Target, an acyl-CoA thioesterase from Burkholderiales: MFVKDKIIRFQHCDPAGIVFYPHYFVLMHELVEDWFTEGIGQSYAQFVKQHGMGLPMVKVECEFLTPNSIGDVISLGLSVKRIGGSSIVLHVRGTARGRESLRSTLTVVHASLRDLRPVRVPDELRSAMARFMES

Starting nanobody, numbered sequentially along the chain: QVQLQESGGGLVQAGGSLRLSCAASGTISRIDLMGWYRQAPGKEREFVATILSSGYADYADSVKGRFTISRDNAKNTVYLQMNSLKPEDTAVYYCAVILDDDDAYAYWGQGTQVTVSS

Predicted structure:
Amino acid sequence: MFVKDKIIRFQHCDPAGIVFYPHYFVLMHELVEDWFTEGIGQSYAQFVKQHGMGLPMVKVECEFLTPNSIGDVISLGLSVKRIGGSSIVLHVRGTARGRESLRSTLTVVHASLRDLRPVRVPDELRSAMARFMES
Amino acid sequence: QVQLQESGGGLVQAGGSLRLSCAASGTISRIDLMGWYRQAPGKEREFVATILSSGYADYADSVKGRFTISRDNAKNTVYLQMNSLKPEDTAVYYCAVILDDDDAYAYWGQGTQVTVSS
């Protein structure tokens, strides 16, 4: 499982100091980029800029369980549920102060940004993703 | 459903060798990925090695140079040759496969115990 800690800041919250839900999706997207760069070991920026590839999100399912407040540290864990030809299904679990904040399933597609078509995940990348398979 | 049968575990002295096997059976699409993962007591299950149908293999840093993964596509069987075993290699070893189909679920074996005595 790939894990990143994030600090809930003023910008993430409504006036009551509780996270406004769209910001969780930004945090999860950042988690996917960090996973690609730090977990898989390929620069996500170069993947996009130099290779013209991306991981567009095509489906998100998310359960919001315990609200998060400004100043909370949320621990976001990412694991791989499925590795298809071009589609990858990820599981994300967020925890703060010993409580589960969210559960999410993200579907991303390995795709060319030049023509917006799915491209088969190459062997090297497929093997690297399999390192994070959810048991 | 795919069924996985691991074998080859056991007790071995440090510096020794073991060879694990895992045979996949059942309703069969082609198998894309086969691999080995391990779980030591009180630890999370961790990646050991994977091999794709193309022969592309990948290894955890902790086992590189000591372990070799191979597969026999005709028998739907994956092997793990474990050499220069250390007490730190003590774990339950699980076989995993991913089918080359639309669902791409991972299927897991029930595990085989490997114990390396000092």

All structures and effects described here came from computational prediction and may not reflect real binding.

## Variant 1: Ser54Glu

Ser54, in the binder's CDR2, donated or accepted a hydrogen bond at target Asp123 and was replaced with glutamate. Predicted outcome: binder likely far looser than the starting design, which remained the current lead.

The variant could not be placed reliably on the target. A longer, negatively charged side chain beside Asp123 probably turned a favorable contact into repulsion.

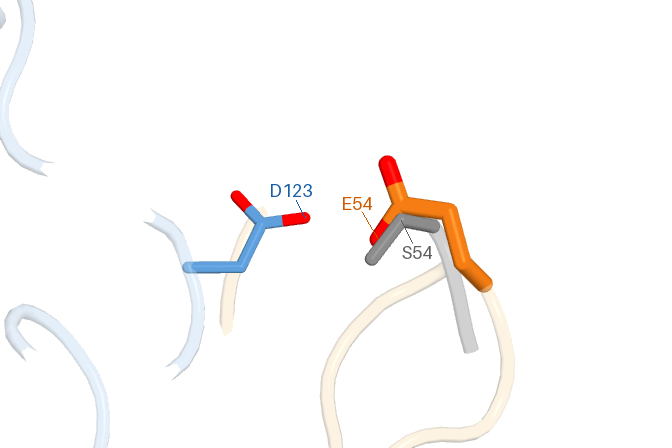
Ser54Glu beside target Asp123, with the old side chain in gray, the new one in orange and the target in blue. Here and below, any dashes link polar atoms that lie close in one sampled model; the text follows the consensus of the predictions, so the two can differ.

## Variant 2: Tyr105Glu

Tyr105 in CDR3 lay against target Arg82 and hydrogen-bonded to it. Tyr105Glu left the binder's predicted hold tighter, and this variant became the current lead.

Glu105 still rested against Arg82 and now formed a salt bridge with it. Charge pairing may have helped in this version of the loop, though removal of the bulky ring could also have mattered.

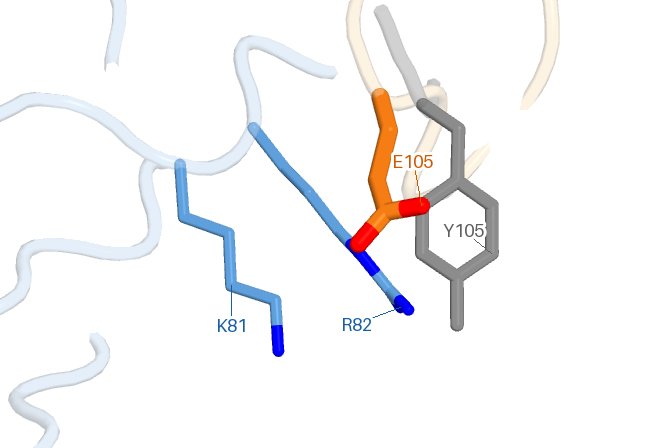
Tyr105Glu with target Lys81 and Arg82.

## Variant 3: Asp32Ser, Leu52Trp, Glu105Arg

In the current lead, Asp32 in CDR1 formed salt bridges with target Arg120 and Arg126, Leu52 in CDR2 sat against target Asp123 and Arg126, and Glu105 paired with target Arg82. Changing them to serine, tryptophan and arginine, respectively, seemed to hurt predicted binding badly, and the set was dropped.

No dependable binding arrangement emerged. Lost charge pairs, crowding by tryptophan and an arginine facing Arg82 were all plausible causes, but their effects could not be separated.

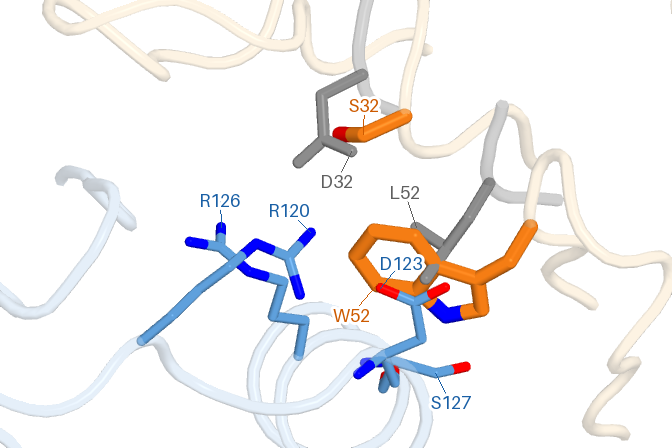
Leu52Trp and Asp32Ser with target Arg120, Asp123, Arg126 and Ser127.

## Variant 4: Tyr56Arg

Tyr56 in CDR2 lay across Asp123, Glu124 and Ser127 on a target helix. Predicted outcome for Tyr56Arg: binder likely looser than the current lead, which was retained.

Arg56 touched Asp123 and Glu124 without forming a salt bridge. It no longer reached Ser127, and binder Leu52 lost contact with target Arg126. The flat ring apparently covered this helix better than a flexible, positive side chain, despite the acids nearby.

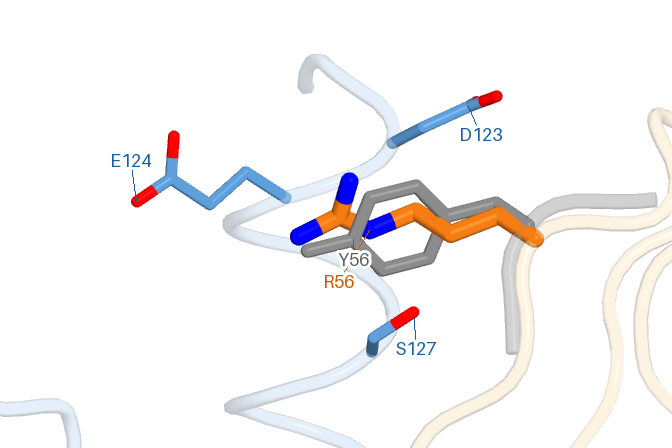
Tyr56Arg with target Asp123, Glu124 and Ser127.

## Variant 5: Arg30Ser

Arg30 in CDR1 had no consistent contact with the target. Arg30Ser left the modelled hold about as it was and was not carried forward.

Ser30 found no steady partner either. The position probably lay too far outside the interface for its size or charge to matter much.

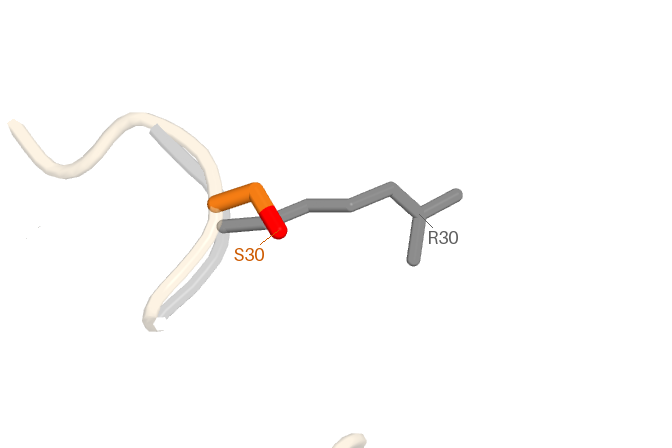
Arg30Ser, with no target residue near enough to draw.

## Variant 6: Asp103Asn

Asp103 in CDR3 only grazed target Arg82. The Asp103Asn change seemed to do little to predicted binding, so the current lead stood.

Asn103 made the same marginal contact. Since asparagine keeps roughly the shape of aspartate without its charge, that charge appeared to contribute little at this stage.

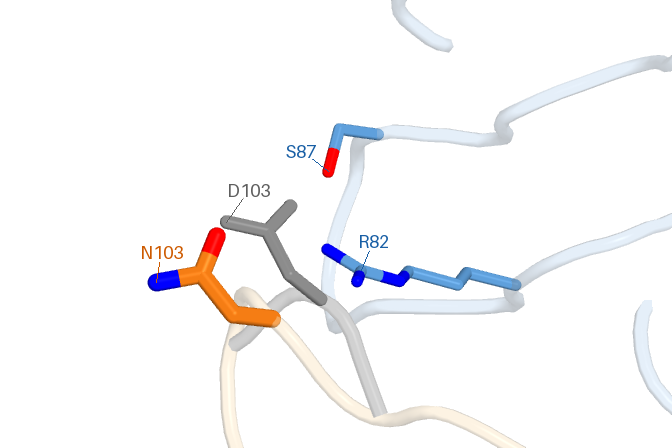
Asp103Asn with target Arg82 and Ser87.

## Variant 7: Thr50Gly, Tyr56Phe, Asp103Tyr

Thr50 in CDR2 lightly touched target Ser127, Tyr56 covered target Asp123, Glu124 and Ser127, and Asp103 brushed target Arg82. They became glycine, phenylalanine and tyrosine, respectively. Predicted outcome: binder likely far looser than the current lead, and none of the substitutions was kept.

The model gave no trustworthy placement, so contacts could not explain the result. Glycine may have loosened the support for CDR2, or the Tyr56 hydroxyl may have mattered, but this variant isolated no single cause.

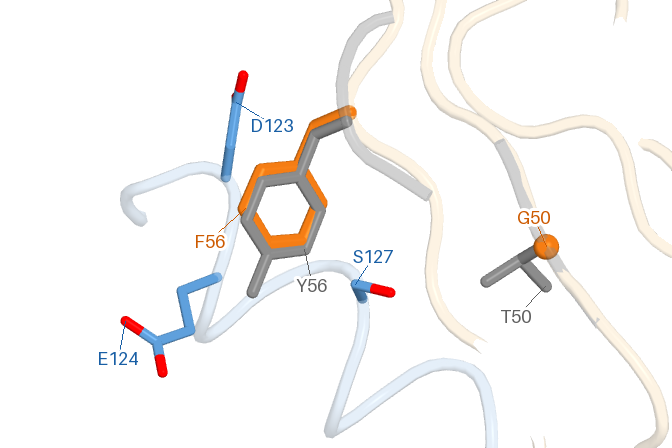
Tyr56Phe and Thr50Gly with target Asp123, Glu124 and Ser127.

## Variant 8: Asp58Thr

Asp58 in CDR2 rested against target Ser127 and formed a salt bridge with target Arg131. Asp58Thr left the computed hold much looser than that of the current lead and was discarded.

Thr58 only skimmed Ser127, and the salt bridge was gone. A new contact between binder Trp108 and target Glu134 did not compensate. The charge pair with Arg131 was probably an important anchor that neutral threonine could not supply.

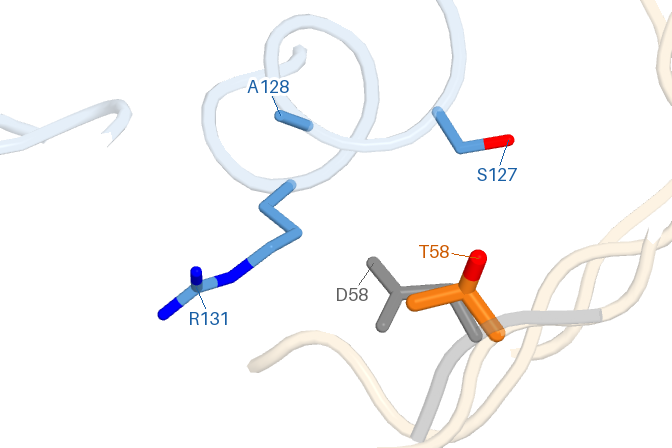
Asp58Thr with target Ser127, Ala128 and Arg131.

## Variant 9: Ala104Gly

Ala104 in CDR3 made only glancing contact with Lys81, Arg82 and Ile83 on a target strand. The Ala104Gly change seemed to help predicted binding, and Gly104 joined Glu105 in the current lead.

The backbone of Gly104 hydrogen-bonded to the backbone of target Ile83, and binder Ile98 now packed against Ile83 as well. Glycine lacks a methyl group and allows more backbone angles than alanine, which probably let the loop settle against the strand.

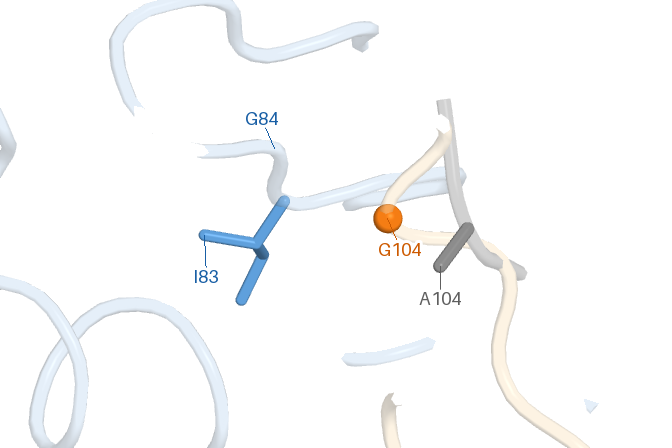
Ala104Gly with target Ile83 and Gly84.

## Variant 10: Leu33Tyr

Leu33 in CDR1 just reached target Ala130. Predicted outcome for Leu33Tyr: binder likely far looser than the current lead, so leucine stayed.

Tyr33 made fuller contact with Ala130, while binder Asp58 lost its contact with target Ser127. The larger ring may have wedged against the helix and disturbed the neighboring fit, although these modest contact changes did not fully explain so large a drop.

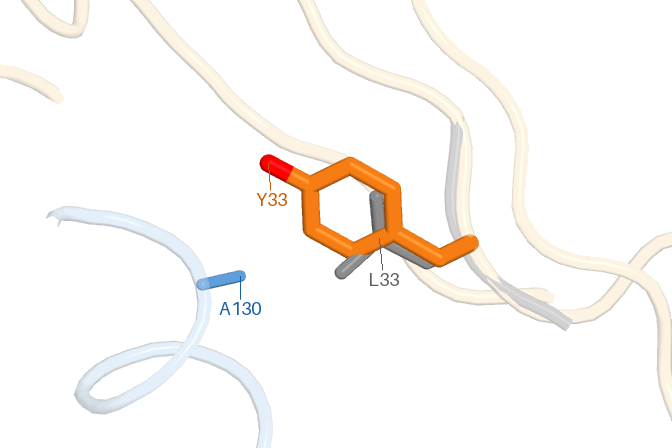
Leu33Tyr with target Ala130.

## Variant 11: Asp103Tyr

Binder Asp103, still at the fringe of target Arg82, was changed to tyrosine, this time alone. Asp103Tyr left the expected hold essentially unchanged and was not adopted.

Tyr103 merely brushed target Arg82 and Gly84, suggesting an edge position with room to spare. This pointed toward the CDR2 substitutions as the trouble in variant 7, with the caveat that the loop had since acquired Gly104.

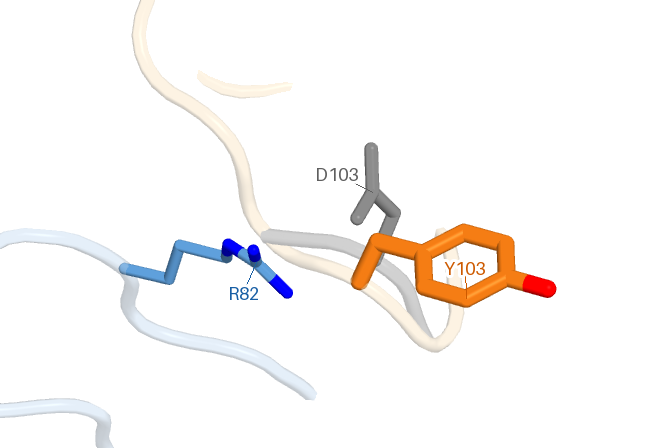
Asp103Tyr with target Arg82.

## Variant 12: Tyr59Leu

Tyr59 in CDR2 hydrogen-bonded to target Arg131 through its backbone. The Tyr59Leu change seemed to make no real difference to modelled binding, and the current lead was kept.

Leu59 preserved the bond. Because the interaction used the binder's main chain, the identity of the side chain probably mattered little.

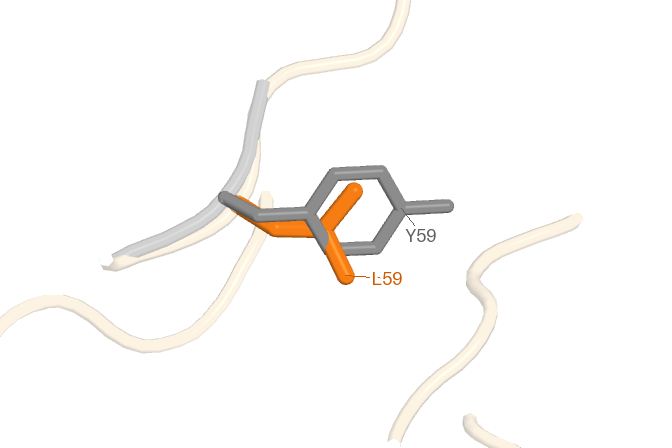
Tyr59Leu, with no target residue close enough to be shown.

## Variant 13: Asp32Tyr

Binder Asp32 paired its negative charge with target Arg120 and Arg126. Predicted outcome for Asp32Tyr: binder likely looser than the current lead, so aspartate was retained.

Tyr32 hydrogen-bonded to target Asp123 and Arg126 and leaned on Arg126, but the salt bridges disappeared. Elsewhere, binder Leu52, Tyr56 and Ile98 lost their respective contacts with target Arg126, Asp123 and Ile83. A compact acid apparently suited these arginines better than a neutral ring that unsettled the surrounding packing.

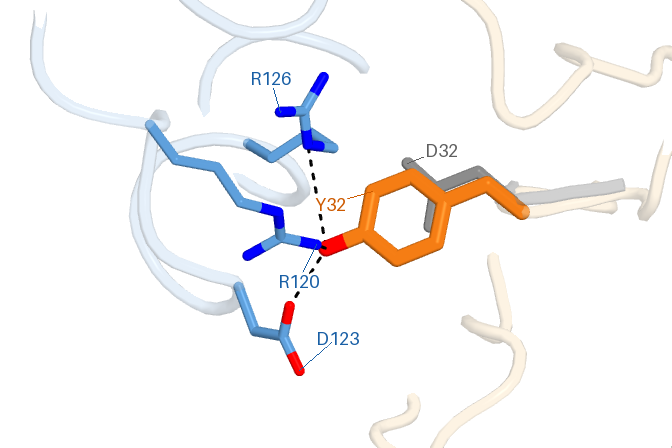
Asp32Tyr with target Arg120, Asp123 and Arg126.

## Variant 14: Glu105Leu

In the current lead, which now carried Gly104, binder Glu105 only grazed target Arg82. Glu105Leu left the predicted hold about where it had been and was not taken forward.

Leu105 touched Arg82 just as lightly, and binder Lys64 came near the similarly charged target Arg131. The salt bridge seen in variant 2 had already faded, which probably explained why the acid could go at no clear cost.

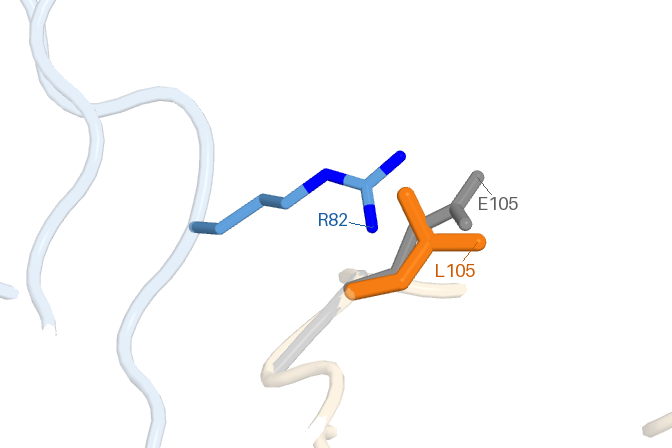
Glu105Leu with target Arg82.

## Variant 15: Ala57Ile, Glu105Lys, Ala106Pro

Ala57 in CDR2 had no stable target contact, while in CDR3 Glu105 skimmed target Arg82 and Ala106 skimmed target Met133. Changing them to isoleucine, lysine and proline, respectively, seemed to help predicted binding, and all three entered the current lead.

Ile57 still had no regular partner. Lys105 packed against Arg82, and Pro106 against both Arg82 and Met133, while binder Asp58 lost contact with target Ser127. Proline may have stiffened the loop and added nonpolar surface, and the hydrocarbon stretch of lysine may have offered useful packing despite its charge. No substitution could be credited individually.

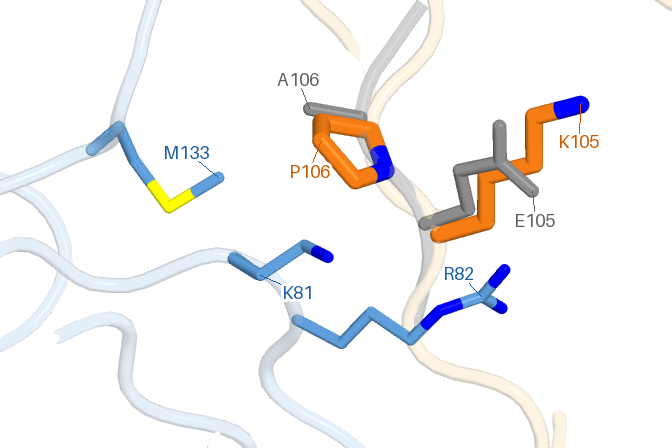
Ala106Pro and Glu105Lys with target Lys81, Arg82 and Met133.

## Variant 16: Tyr59Phe

Binder Tyr59 still engaged target Arg131 through a main-chain hydrogen bond. Predicted outcome for Tyr59Phe: binder likely on par with the current lead, which stayed in place.

Phe59 made the same bond. As with leucine, the result suggested that this position contributed through its backbone and had no need for the hydroxyl.

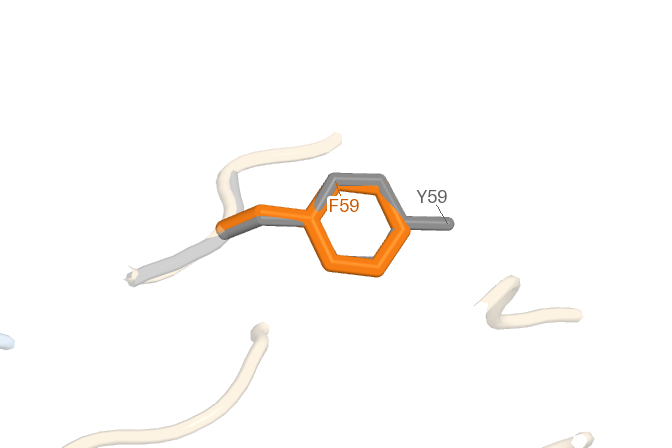
Tyr59Phe, with no target residue within drawing range.

## Variant 17: Leu33Phe

Binder Leu33 remained in faint contact with target Ala130. Leu33Phe left the modelled hold looser than that of the current lead and was rejected.

Phe33 pressed against Ala130, and binder Thr50 gained a hydrogen bond to target Ser127, so the contacts alone did not explain the loss. Both aromatic replacements had now fared worse, suggesting that a rigid ring fitted poorly here even when it touched more of the target.

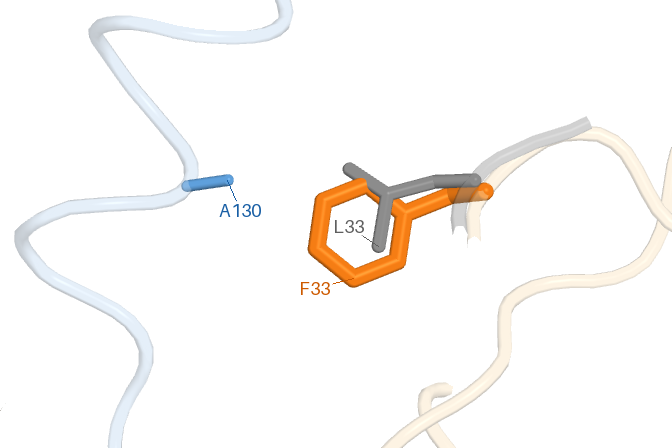
Leu33Phe with target Ala130.

## Final design

The best design overall was variant 15: QVQLQESGGGLVQAGGSLRLSCAASGTISRIDLMGWYRQAPGKEREFVATILSSGYIDYADSVKGRFTISRDNAKNTVYLQMNSLKPEDTAVYYCAVILDDDDGKPYWGQGTQVTVSS

It differed from the start by Ala57Ile, Ala104Gly, Tyr105Lys and Ala106Pro. It was predicted to bind far better than the starting nanobody, with a confidently modelled interface.

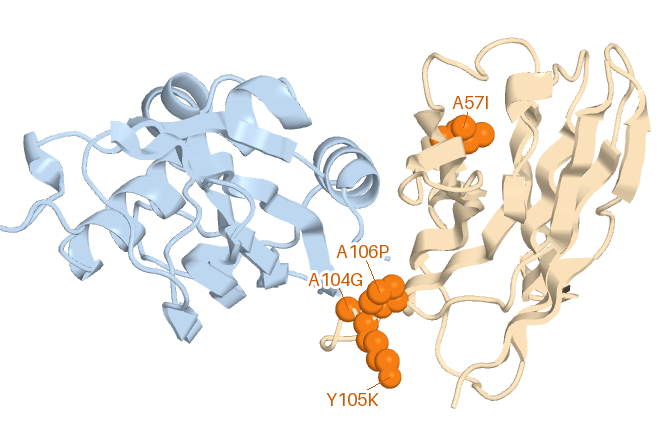
The final complex, with the target in pale blue, the binder in pale orange and side chains that differ from the start as orange spheres.

## What the predictions favored

Around the target helix running from Asp123 to Arg131, the predictions favored small acids facing the arginines: binder Asp32 for target Arg120 and Arg126, and binder Asp58 for target Arg131. The acidic end of that helix was suited by a small hydrogen-bonding residue at binder position 54 and a tyrosine ring at 56, with Leu52 packed alongside.

At the target strand, they favored a close-fitting CDR3, with glycine at 104 allowing a backbone bond to target Ile83. In the final model, binder Ile98, Lys105 and Pro106 together covered target Arg82, Ile83 and Met133, although the lysine and proline were tested only as part of a set. Position 105 showed no fixed charge preference.

Binder Asp100 and Asp103 also ended up in salt bridges, with target Arg120 and Arg82 respectively, but the first was never varied and the second had been replaceable in earlier leads. Framework residues Tyr37, Arg45, Phe47 and Trp108 met the target between Ala130 and Ser135 and went untested. Binder positions 30 and 59 tolerated the substitutions tried.

The predictions argued against an acid at binder position 54, arginine at 56, aromatic rings at 33, and loss of the acids at 32 or 58. Overall, they favored keeping the existing fit and charge pairs along the helix while bringing CDR3 into closer contact with the strand.